User: The target is a phospholipase C/D domain-containing protein from Tissierellales.

Target sequence: MASWMVHFRIADIIMDYIPNVDMEQFIVGNIAPDCGEPNEDWSDFTPSPKITHWNDTGKKQDIDYEKFFDTYIRDNEEKGKLSFYIGYYIHLITDVLWMKMILSSTKEKFKEAFLNDKNFIWTVKEDWYNLDHLFLKNNPDFRTFRIFDKIKAFPNVYLDYYSDTAIEKQIKYISDFYNNFTGNLDGEYRYLNESQMNDYVKEGSEYILEHLKEKRIIE

Starting minibinder: MIKLEAEILYEDDNGNMRVKVYFSDSDGDDVVGIMHLLLIRDDDGNLYVKEKQEIPHEPWDDDDDDDD

This is the structural model for those sequences.
């Protein structure tokens, strides 16, 4: 699945095209699928990712963002909440594109490493999260994150599967995760590099913008 | 309870260390997080964290069996 900064980068590009957008709702909606609360040993999340990512079959490729659109966006009667649901919708599409464009290619290219090490995905993720931190180092005033990390209260009036405070707890966790980074970014990026990430963000946002035009969400 | 295992990747002549910490679920079967640390040993022998990098556990880990 795409990291939170990848979601922010795509959301930032798309946000300028959304008519009358509530920026805080849109940005928070865009991370809301990742607001499941972990159990004590982090082996499970509540609600499960199958619920939060709208997955009918339990297979990651089966994220049903069309069902989400039909439920919350198509005939929306609560216009004051629409920016949150559009953000959520975009997150679901972004994760499908990440699986197709990045993860599948990486798994094929490093197939033997994945077969020989059940934890190899964690080695791959080091590059993903280092690219997030590198982006913030090079863009310290990045608009979307700057809006996001100032949000202190965000009661859940949007989705019945989250507790009242689940979203604001996750806003704090994600904000602290990026703001408290003190690691080294000068190493080699073997499993994903900055050029590949930039290409994904560009191509992914272009696909999503065309999709949103087809859905009549933007002009 | 989360279980911790630590691997010293490198230690220099001054006792500074690069450490990779694995966080595992209560059975120790699955990794649920990784942390990289650079520890600096001062003149009194105390260790300080100079660098830290967390690799978080996300819902729906990308190596689940239902990916194919």
């Amino acid at each position: 699945m795409a990291s939170w900064m990848v979601h922010f980068r795509i959301a930032d590009i798309i946000m300028d095209y959304i008519p009358n957008v509530d920026m805080e709702q849109f940005i928070v909606g865009n991370i809301a699928p990742d607001c499941g609360e972990p159990n004590e040993d982090w082996s499970d999340f509540t609600p499960s990712p199958k619920i939060t990512h709208w997955n009918d079959t339990g297979k990651k490729q089966d994220i049903d963002y069309e069902k989400f659109f039909d439920t919350y966006i198509r005939d929306n009667e609560e216009k004051g909440k629409l920016s949150f649901y559009i953000g959520y919708y975009i997150h679901l599409i972004t994760d499908v594109l990440w699986m197709k464009m990045i993860l599948s290619s990486t798994k094929e290219k490093f197939k033997e490493a994945f077969l020989n090490d059940k934890n190899f995905i964690w080695t791959v993720k080091e590059d993903w999260y280092n690219l997030d931190h590198l982006f913030l180092k090079n863009n310290p005033d990045f608009r979307t994150f700057r809006i996001f990390d100032k949000i202190k209260a965000f009661p859940n009036v949007y989705l019945d599967y989250y507790s009242d405070t689940a979203i604001e707890k996750q806003i704090k966790y994600i904000s602290d995760f990026y703001n408290n980074f003190t690691g080294n970014l000068d190493g080699e990026y073997r499993y994903l590099n900055e050029s590949q990430m930039n290409d994904y963000v560009k191509e992914g946002s272009e696909y999503i913008l065309e999709h949103l035009k087809e859905k009549r969400i933007i002009e | 309870m989360i279980k911790l295992e630590a691997e010293i990747l490198y230690e220099d002549d001054n006792g500074n260390m690069r450490v990779k910490v694995y966080f595992s679920d209560s059975d120790g079967d699955d990794v649920v997080g990784i942390m990289h640390l650079l520890l600096i040993r001062d003149d009194d022998g105390n260790l300080y964290v100079k660098e830290k990098q967390e690799i978080p556990h996300e819902p729906w880990d990308d190596d689940d069996d239902d990916d194919d």

Model: All structures and binding effects here are computed estimates that experiments would have to confirm.

User: The first design changes the binder's glutamate 54 to asparagine, proline 56 to glutamine and aspartate 61 to serine. On the target, Glu54 hydrogen-bonds to Tyr173, Pro56 rests against Trp4, Tyr129 and Phe177, and Asp61 forms a salt bridge with Lys125. Verdict?

Model: Strongly detrimental, by prediction, with no reliable binding geometry. Losing proline's rigid fit among aromatic rings or the salt bridge could explain it, but the substitutions cannot be separated.

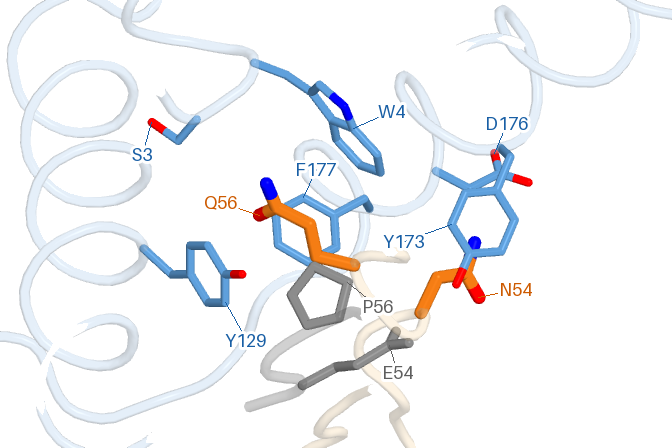
Proline 56 to glutamine and glutamate 54 to asparagine near target Trp4, Tyr129, Tyr173 and Phe177, with old side chains gray, new ones orange and target residues blue. The close-ups each come from a single predicted structure, whose polar contacts are dashed; the discussion ignores those that don't recur across predictions.

User: Binder loop residue Asp25 grazes target Asp41 and Ser43. Is aspartate 25 to tyrosine tighter or looser than the baseline?

Model: Much looser, as modelled, and its placement is uncertain. A bulky ring may disturb the loop where binder Ser26 hydrogen-bonds to target Asp41.

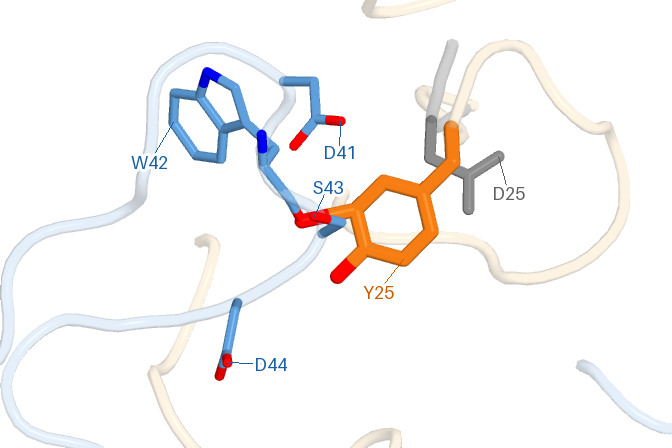
Aspartate 25 to tyrosine beside target Asp41 and Ser43.

User: Glu51, in the binder's fourth strand, lies against target Thr182. Would glutamate 51 to aspartate be worth keeping?

Model: No, predicted binding declines, and no dependable pose emerges. The charge is unchanged, so the shorter reach may be responsible.

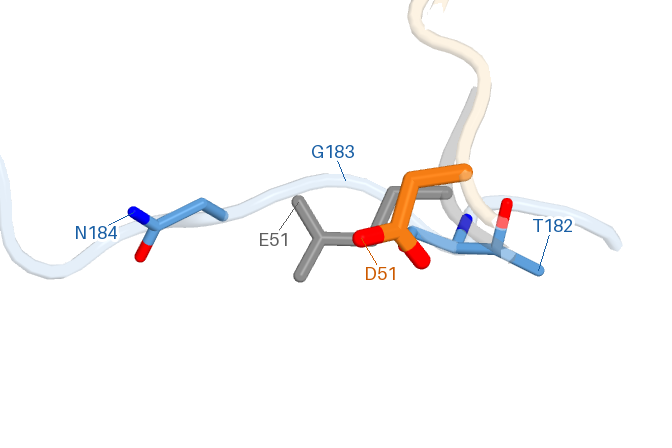
Glutamate 51 to aspartate near target Thr182, Gly183 and Asn184.

User: Arg18, in the binder's second strand, makes no lasting target contact. Verdict on arginine 18 to methionine?

Model: Predicted to be detrimental. Methionine makes none either, but contacts slip elsewhere, including binder Lys52's backbone pairing with target Thr182. The effect seems indirect.

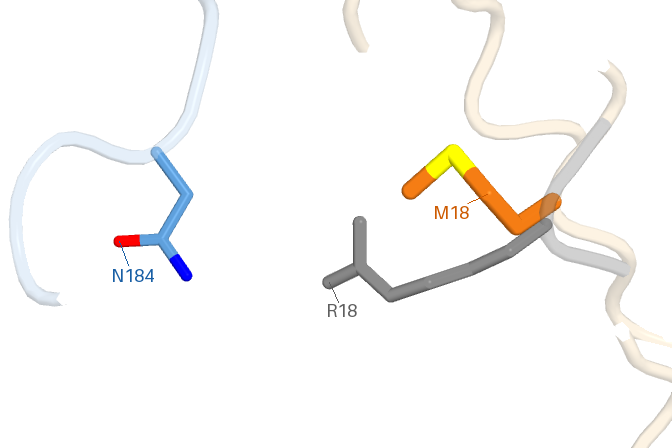
Arginine 18 to methionine, with target Asn184.

User: Next come arginine 18 to lysine, glutamine 53 to glutamate, histidine 57 to glutamine and proline 59 to phenylalanine. On the target, Gln53 hydrogen-bonds to Asn130, His57 meets Trp42, Phe45 and Trp122, and Pro59 touches Phe45. Tighter or looser?

Model: Far looser in the prediction, without a trustworthy pose. Glutamate cannot donate a hydrogen bond as glutamine does, and phenylalanine frees a constrained backbone; either might contribute.

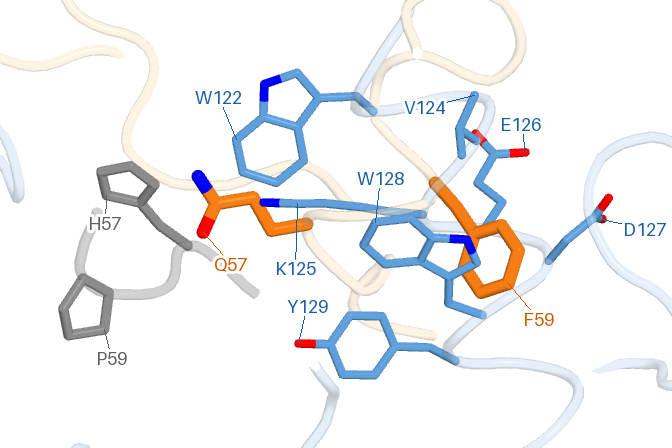
Proline 59 to phenylalanine and histidine 57 to glutamine, overlaid on the earlier pose, with target Trp122, Lys125 and Tyr129.

User: What about lysine 52 to alanine, glutamate 54 to phenylalanine, aspartate 63 to asparagine and aspartate 68 to histidine? Lys52 pairs with the target's backbone, Glu54 meets its Tyr173 and Phe177, Asp63 touches its Ile121, and Asp68 is free. Worth adopting?

Model: No, computed binding falls sharply and the complex is unresolved. Phenylalanine may crowd the target's rings, though no substitution is isolated.

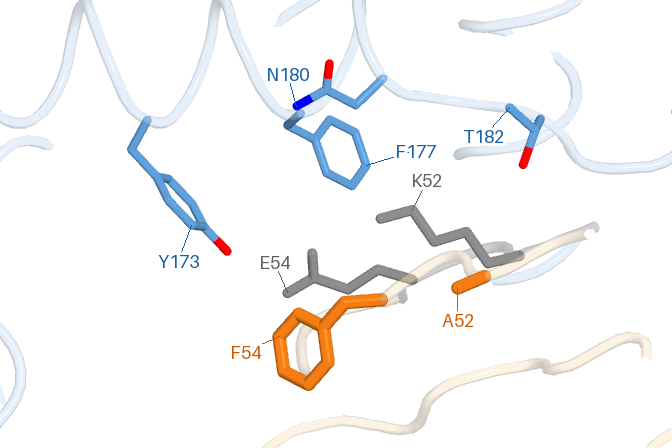
Glutamate 54 to phenylalanine and lysine 52 to alanine, overlaid on the earlier pose, near target Tyr173, Phe177 and Thr182.

User: Binder Pro56 and Pro59 both lean on target aromatics, while Asp67 brushes target Gln61. Verdict on proline 56 to alanine, proline 59 to valine and aspartate 67 to glutamate?

Model: Heavily detrimental, as computed, with no convincing placement. Removing both prolines plausibly loosens the loop they hold against those rings.

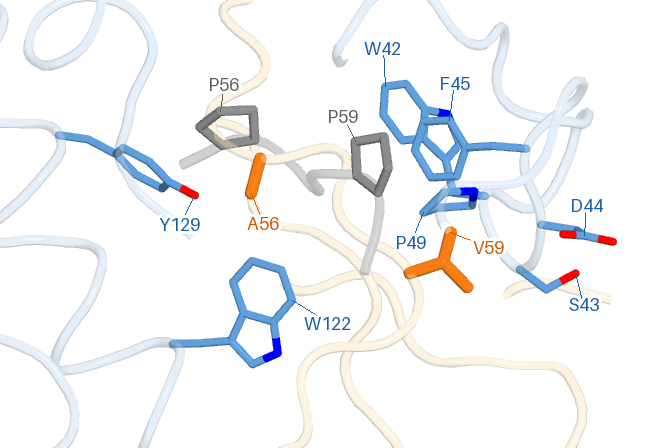
Proline 56 to alanine and proline 59 to valine, with target Phe45, Trp122 and Tyr129.

User: Back to the binder's Asp25, at the edge of target Asp41 and Ser43. Is aspartate 25 to asparagine tighter or looser?

Model: Looser, by prediction. Asn25 settles against target Asp41, but binder Ser26 loses its backbone hydrogen bond there, and contacts with target Thr182 and Lys125 are lost too. Since tyrosine also fares badly, aspartate may help shape this loop.

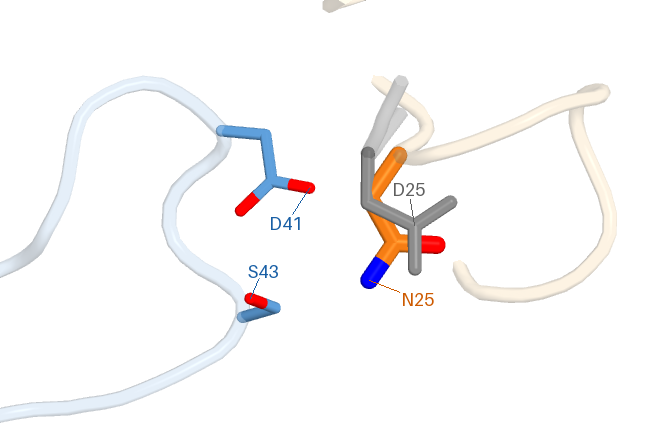
Aspartate 25 to asparagine beside target Asp41 and Ser43.

User: Consider methionine 1 to glycine, valine 31 to leucine and tryptophan 60 to tyrosine. On the target, the methionine skims Asp41, Val31 touches Asn119 and Trp122, and Trp60 sits among Pro49, His53, Asn55, Lys59, Lys60 and Ile63. Worth keeping?

Model: Yes, predicted binding improves, making this the baseline. Gly1 and Leu31 keep the same partners. Tyr60 leaves target Lys59, reaches target Met1 and hydrogen-bonds to Asn55, although binder Asp62 loses its salt bridge to target Lys60. A smaller ring with a hydroxyl may suit this partly polar pocket, but the credit is shared.

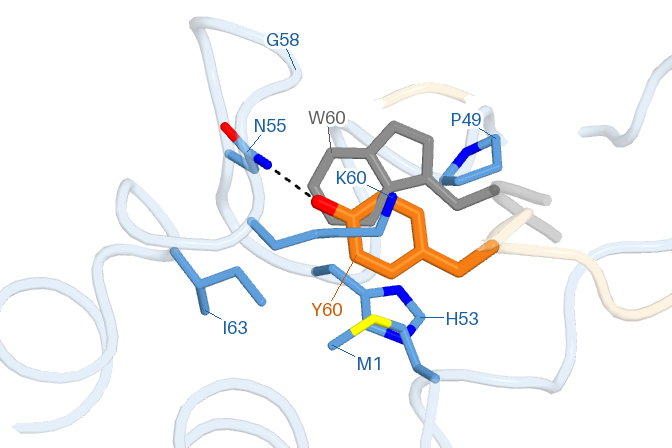
Tryptophan 60 to tyrosine among target Met1, Pro49, His53, Asn55, Lys60 and Ile63.

User: Now lysine 20 to arginine, glutamate 51 to phenylalanine and proline 59 to lysine. On the target, Lys20 forms a salt bridge with Glu126, Glu51 skirts the Thr182 loop, and Pro59 contacts Asp34 and Phe45. Verdict?

Model: Predicted to be very detrimental, leaving the pose uncertain. Pro59 is again replaced, but always alongside other changes, so its importance is only suspected.

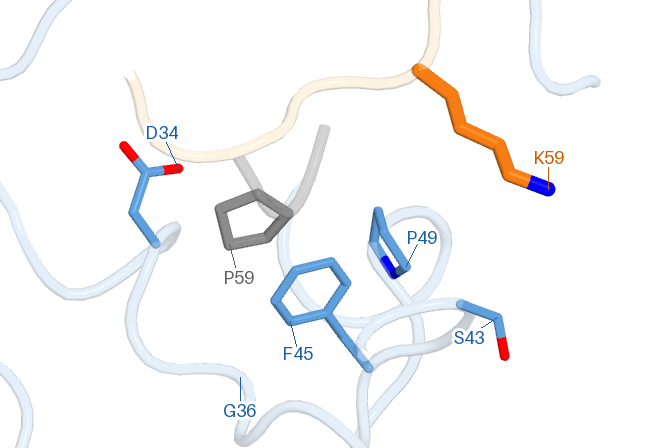
Proline 59 to lysine, overlaid on the earlier pose, near target Asp34 and Phe45.

User: Take valine 32 to methionine, glutamate 51 to threonine, glutamate 58 to aspartate and aspartate 64 to proline. Val32 touches the target's Trp42, Glu58 hydrogen-bonds to its Tyr129, and Glu51 and Asp64 make only glancing contacts. Tighter or looser than the baseline?

Model: Much looser, as modelled, with no settled arrangement. Among other possibilities, aspartate may fall short of Tyr129, or methionine may fit poorly against Trp42.

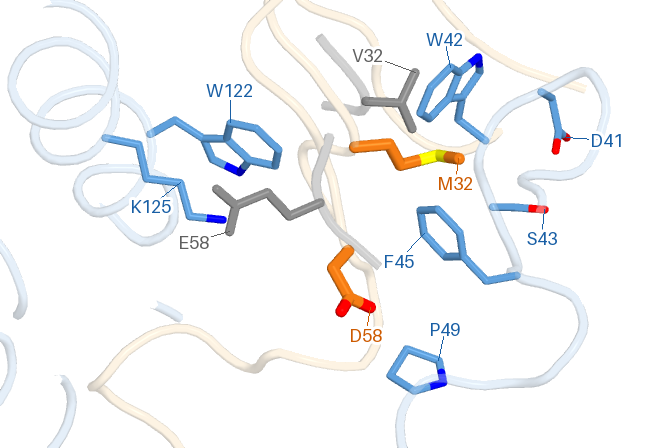
Glutamate 58 to aspartate and valine 32 to methionine, with target Trp42, Phe45 and Trp122.

User: Binder His57 hydrogen-bonds to the backbone of target Trp42 and nestles against Trp42, Phe45 and Trp122. Would histidine 57 to lysine be worth adopting?

Model: Yes, computed binding improves, and it joins the baseline. Lys57 keeps the hydrogen bond and the Phe45 contact but gives up packing on both tryptophans, while binder Glu51 gains contact with target Gly183. A positive charge may suit this region, near target Asp41 and Asp44.

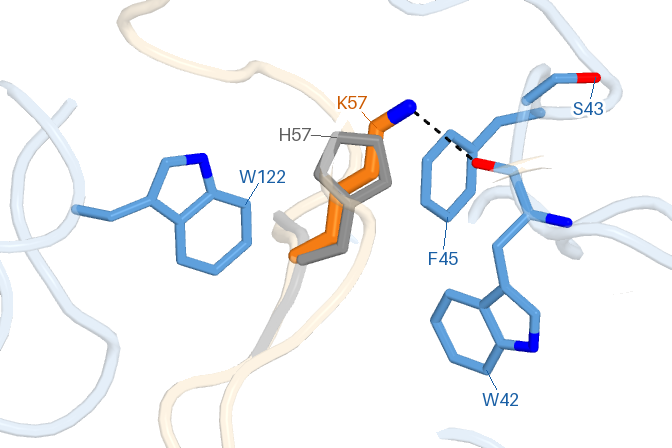
Histidine 57 to lysine near target Trp42, Phe45 and Trp122.

User: Verdict on serine 26 to tryptophan, leucine 31 to aspartate, glutamine 53 to leucine and aspartate 61 to glutamate? Their current target partners include Asp41, Trp122, Asn130 and Lys125, respectively.

Model: Strongly detrimental in the prediction, with no credible pose. The set removes hydrogen-bonding groups and puts a charge where leucine covers Trp122, any of which could hurt.

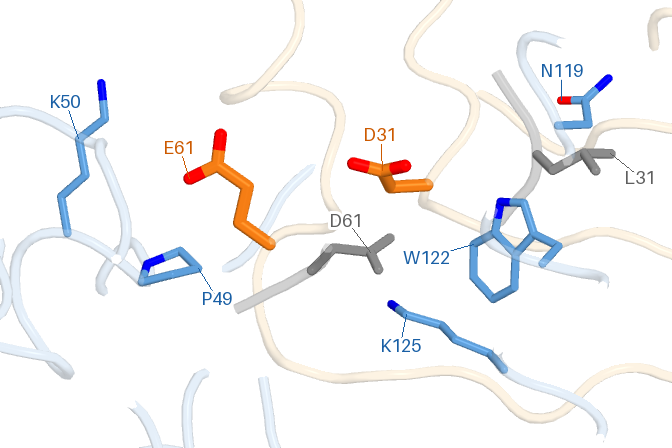
Aspartate 61 to glutamate and leucine 31 to aspartate, with target Asn119, Trp122 and Lys125.

User: Next are aspartate 25 to asparagine, lysine 52 to glutamine, isoleucine 55 to aspartate and aspartate 61 to glutamate. On the target, Asp25 grazes Asp41, Lys52 pairs with Thr182, Ile55 lies against Trp122, Glu126 and Tyr129, and Asp61 binds Lys125. Tighter or looser?

Model: Far looser, by prediction. Asp55 leaves Trp122 and brings its negative charge near Glu126, likely causing repulsion. Gln52 loses the backbone pairing, Glu61 loses the salt bridge, and Asn25 is already unfavorable alone, so several causes are plausible.

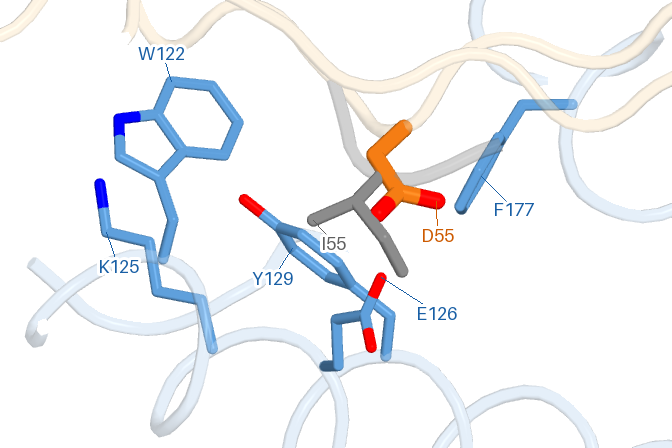
Isoleucine 55 to aspartate among target Trp122, Glu126 and Tyr129.

User: What about isoleucine 34 to valine, glutamate 54 to leucine, aspartate 63 to serine and aspartate 68 to asparagine? On the target, Ile34 touches Trp122, Glu54 bonds to Tyr173 beside Phe177, Asp63 brushes Lys60, and Asp68 has no steady partner. Worth keeping?

Model: Yes, predicted binding improves, so these carry forward. Val34 stays on Trp122 and Ser63 joins it. Leu54 retains Phe177 without the Tyr173 hydrogen bond, and binder Ile55 and Pro56 gain contacts with target Lys125. Leucine's nonpolar surface or the reduced negative charge may help, though neither is tested alone.

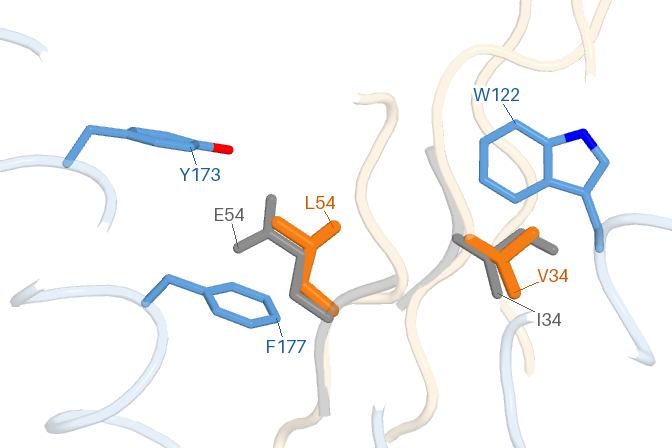
Glutamate 54 to leucine and isoleucine 34 to valine near target Trp122, Tyr173 and Phe177.

User: Which design is best overall, and what does this target want?

Model: That last one, predicted to bind far better than the start, with a confidently modelled interface.

Final sequence: GIKLEAEILYEDDNGNMRVKVYFSDSDGDDLVGVMHLLLIRDDDGNLYVKEKQLIPKEPYDDSDDDDN

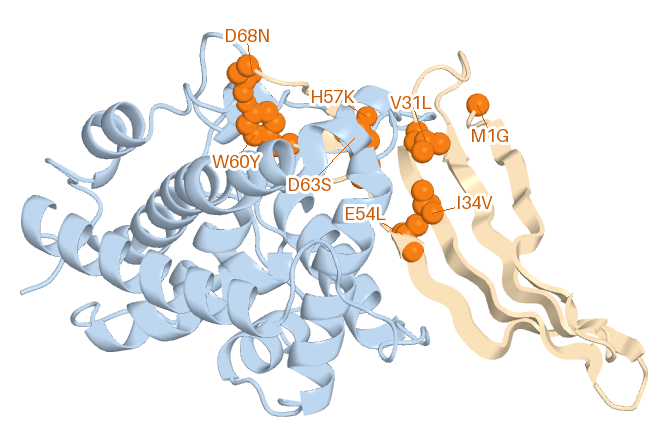
The final complex, with the target pale blue, the binder pale orange and side chains that differ from the start as orange spheres.

The predictions favor aliphatic side chains at binder positions 31, 34 and 55 around target Trp122, at 32 against Trp42 and at 54 against Phe177. Prolines at 56 and 59 meet further aromatic rings, Lys57 bonds to Trp42's backbone, and Tyr60 fills the pocket by His53 and Asn55.

Polar anchors surround these, pairing binder with target: Lys20 and His36 with Glu126, Ser26 with Asp41, Lys52's backbone with Thr182, Gln53 with Asn130, Glu58 with Tyr129, Asp61 with Lys125, and Asp62 with Lys60.

The predictions favor retaining Arg18, Asp25 and Glu51 despite their sparse contacts. On weaker evidence from combined substitutions, they also discourage replacing the prolines or placing acidic residues at 31 and 55.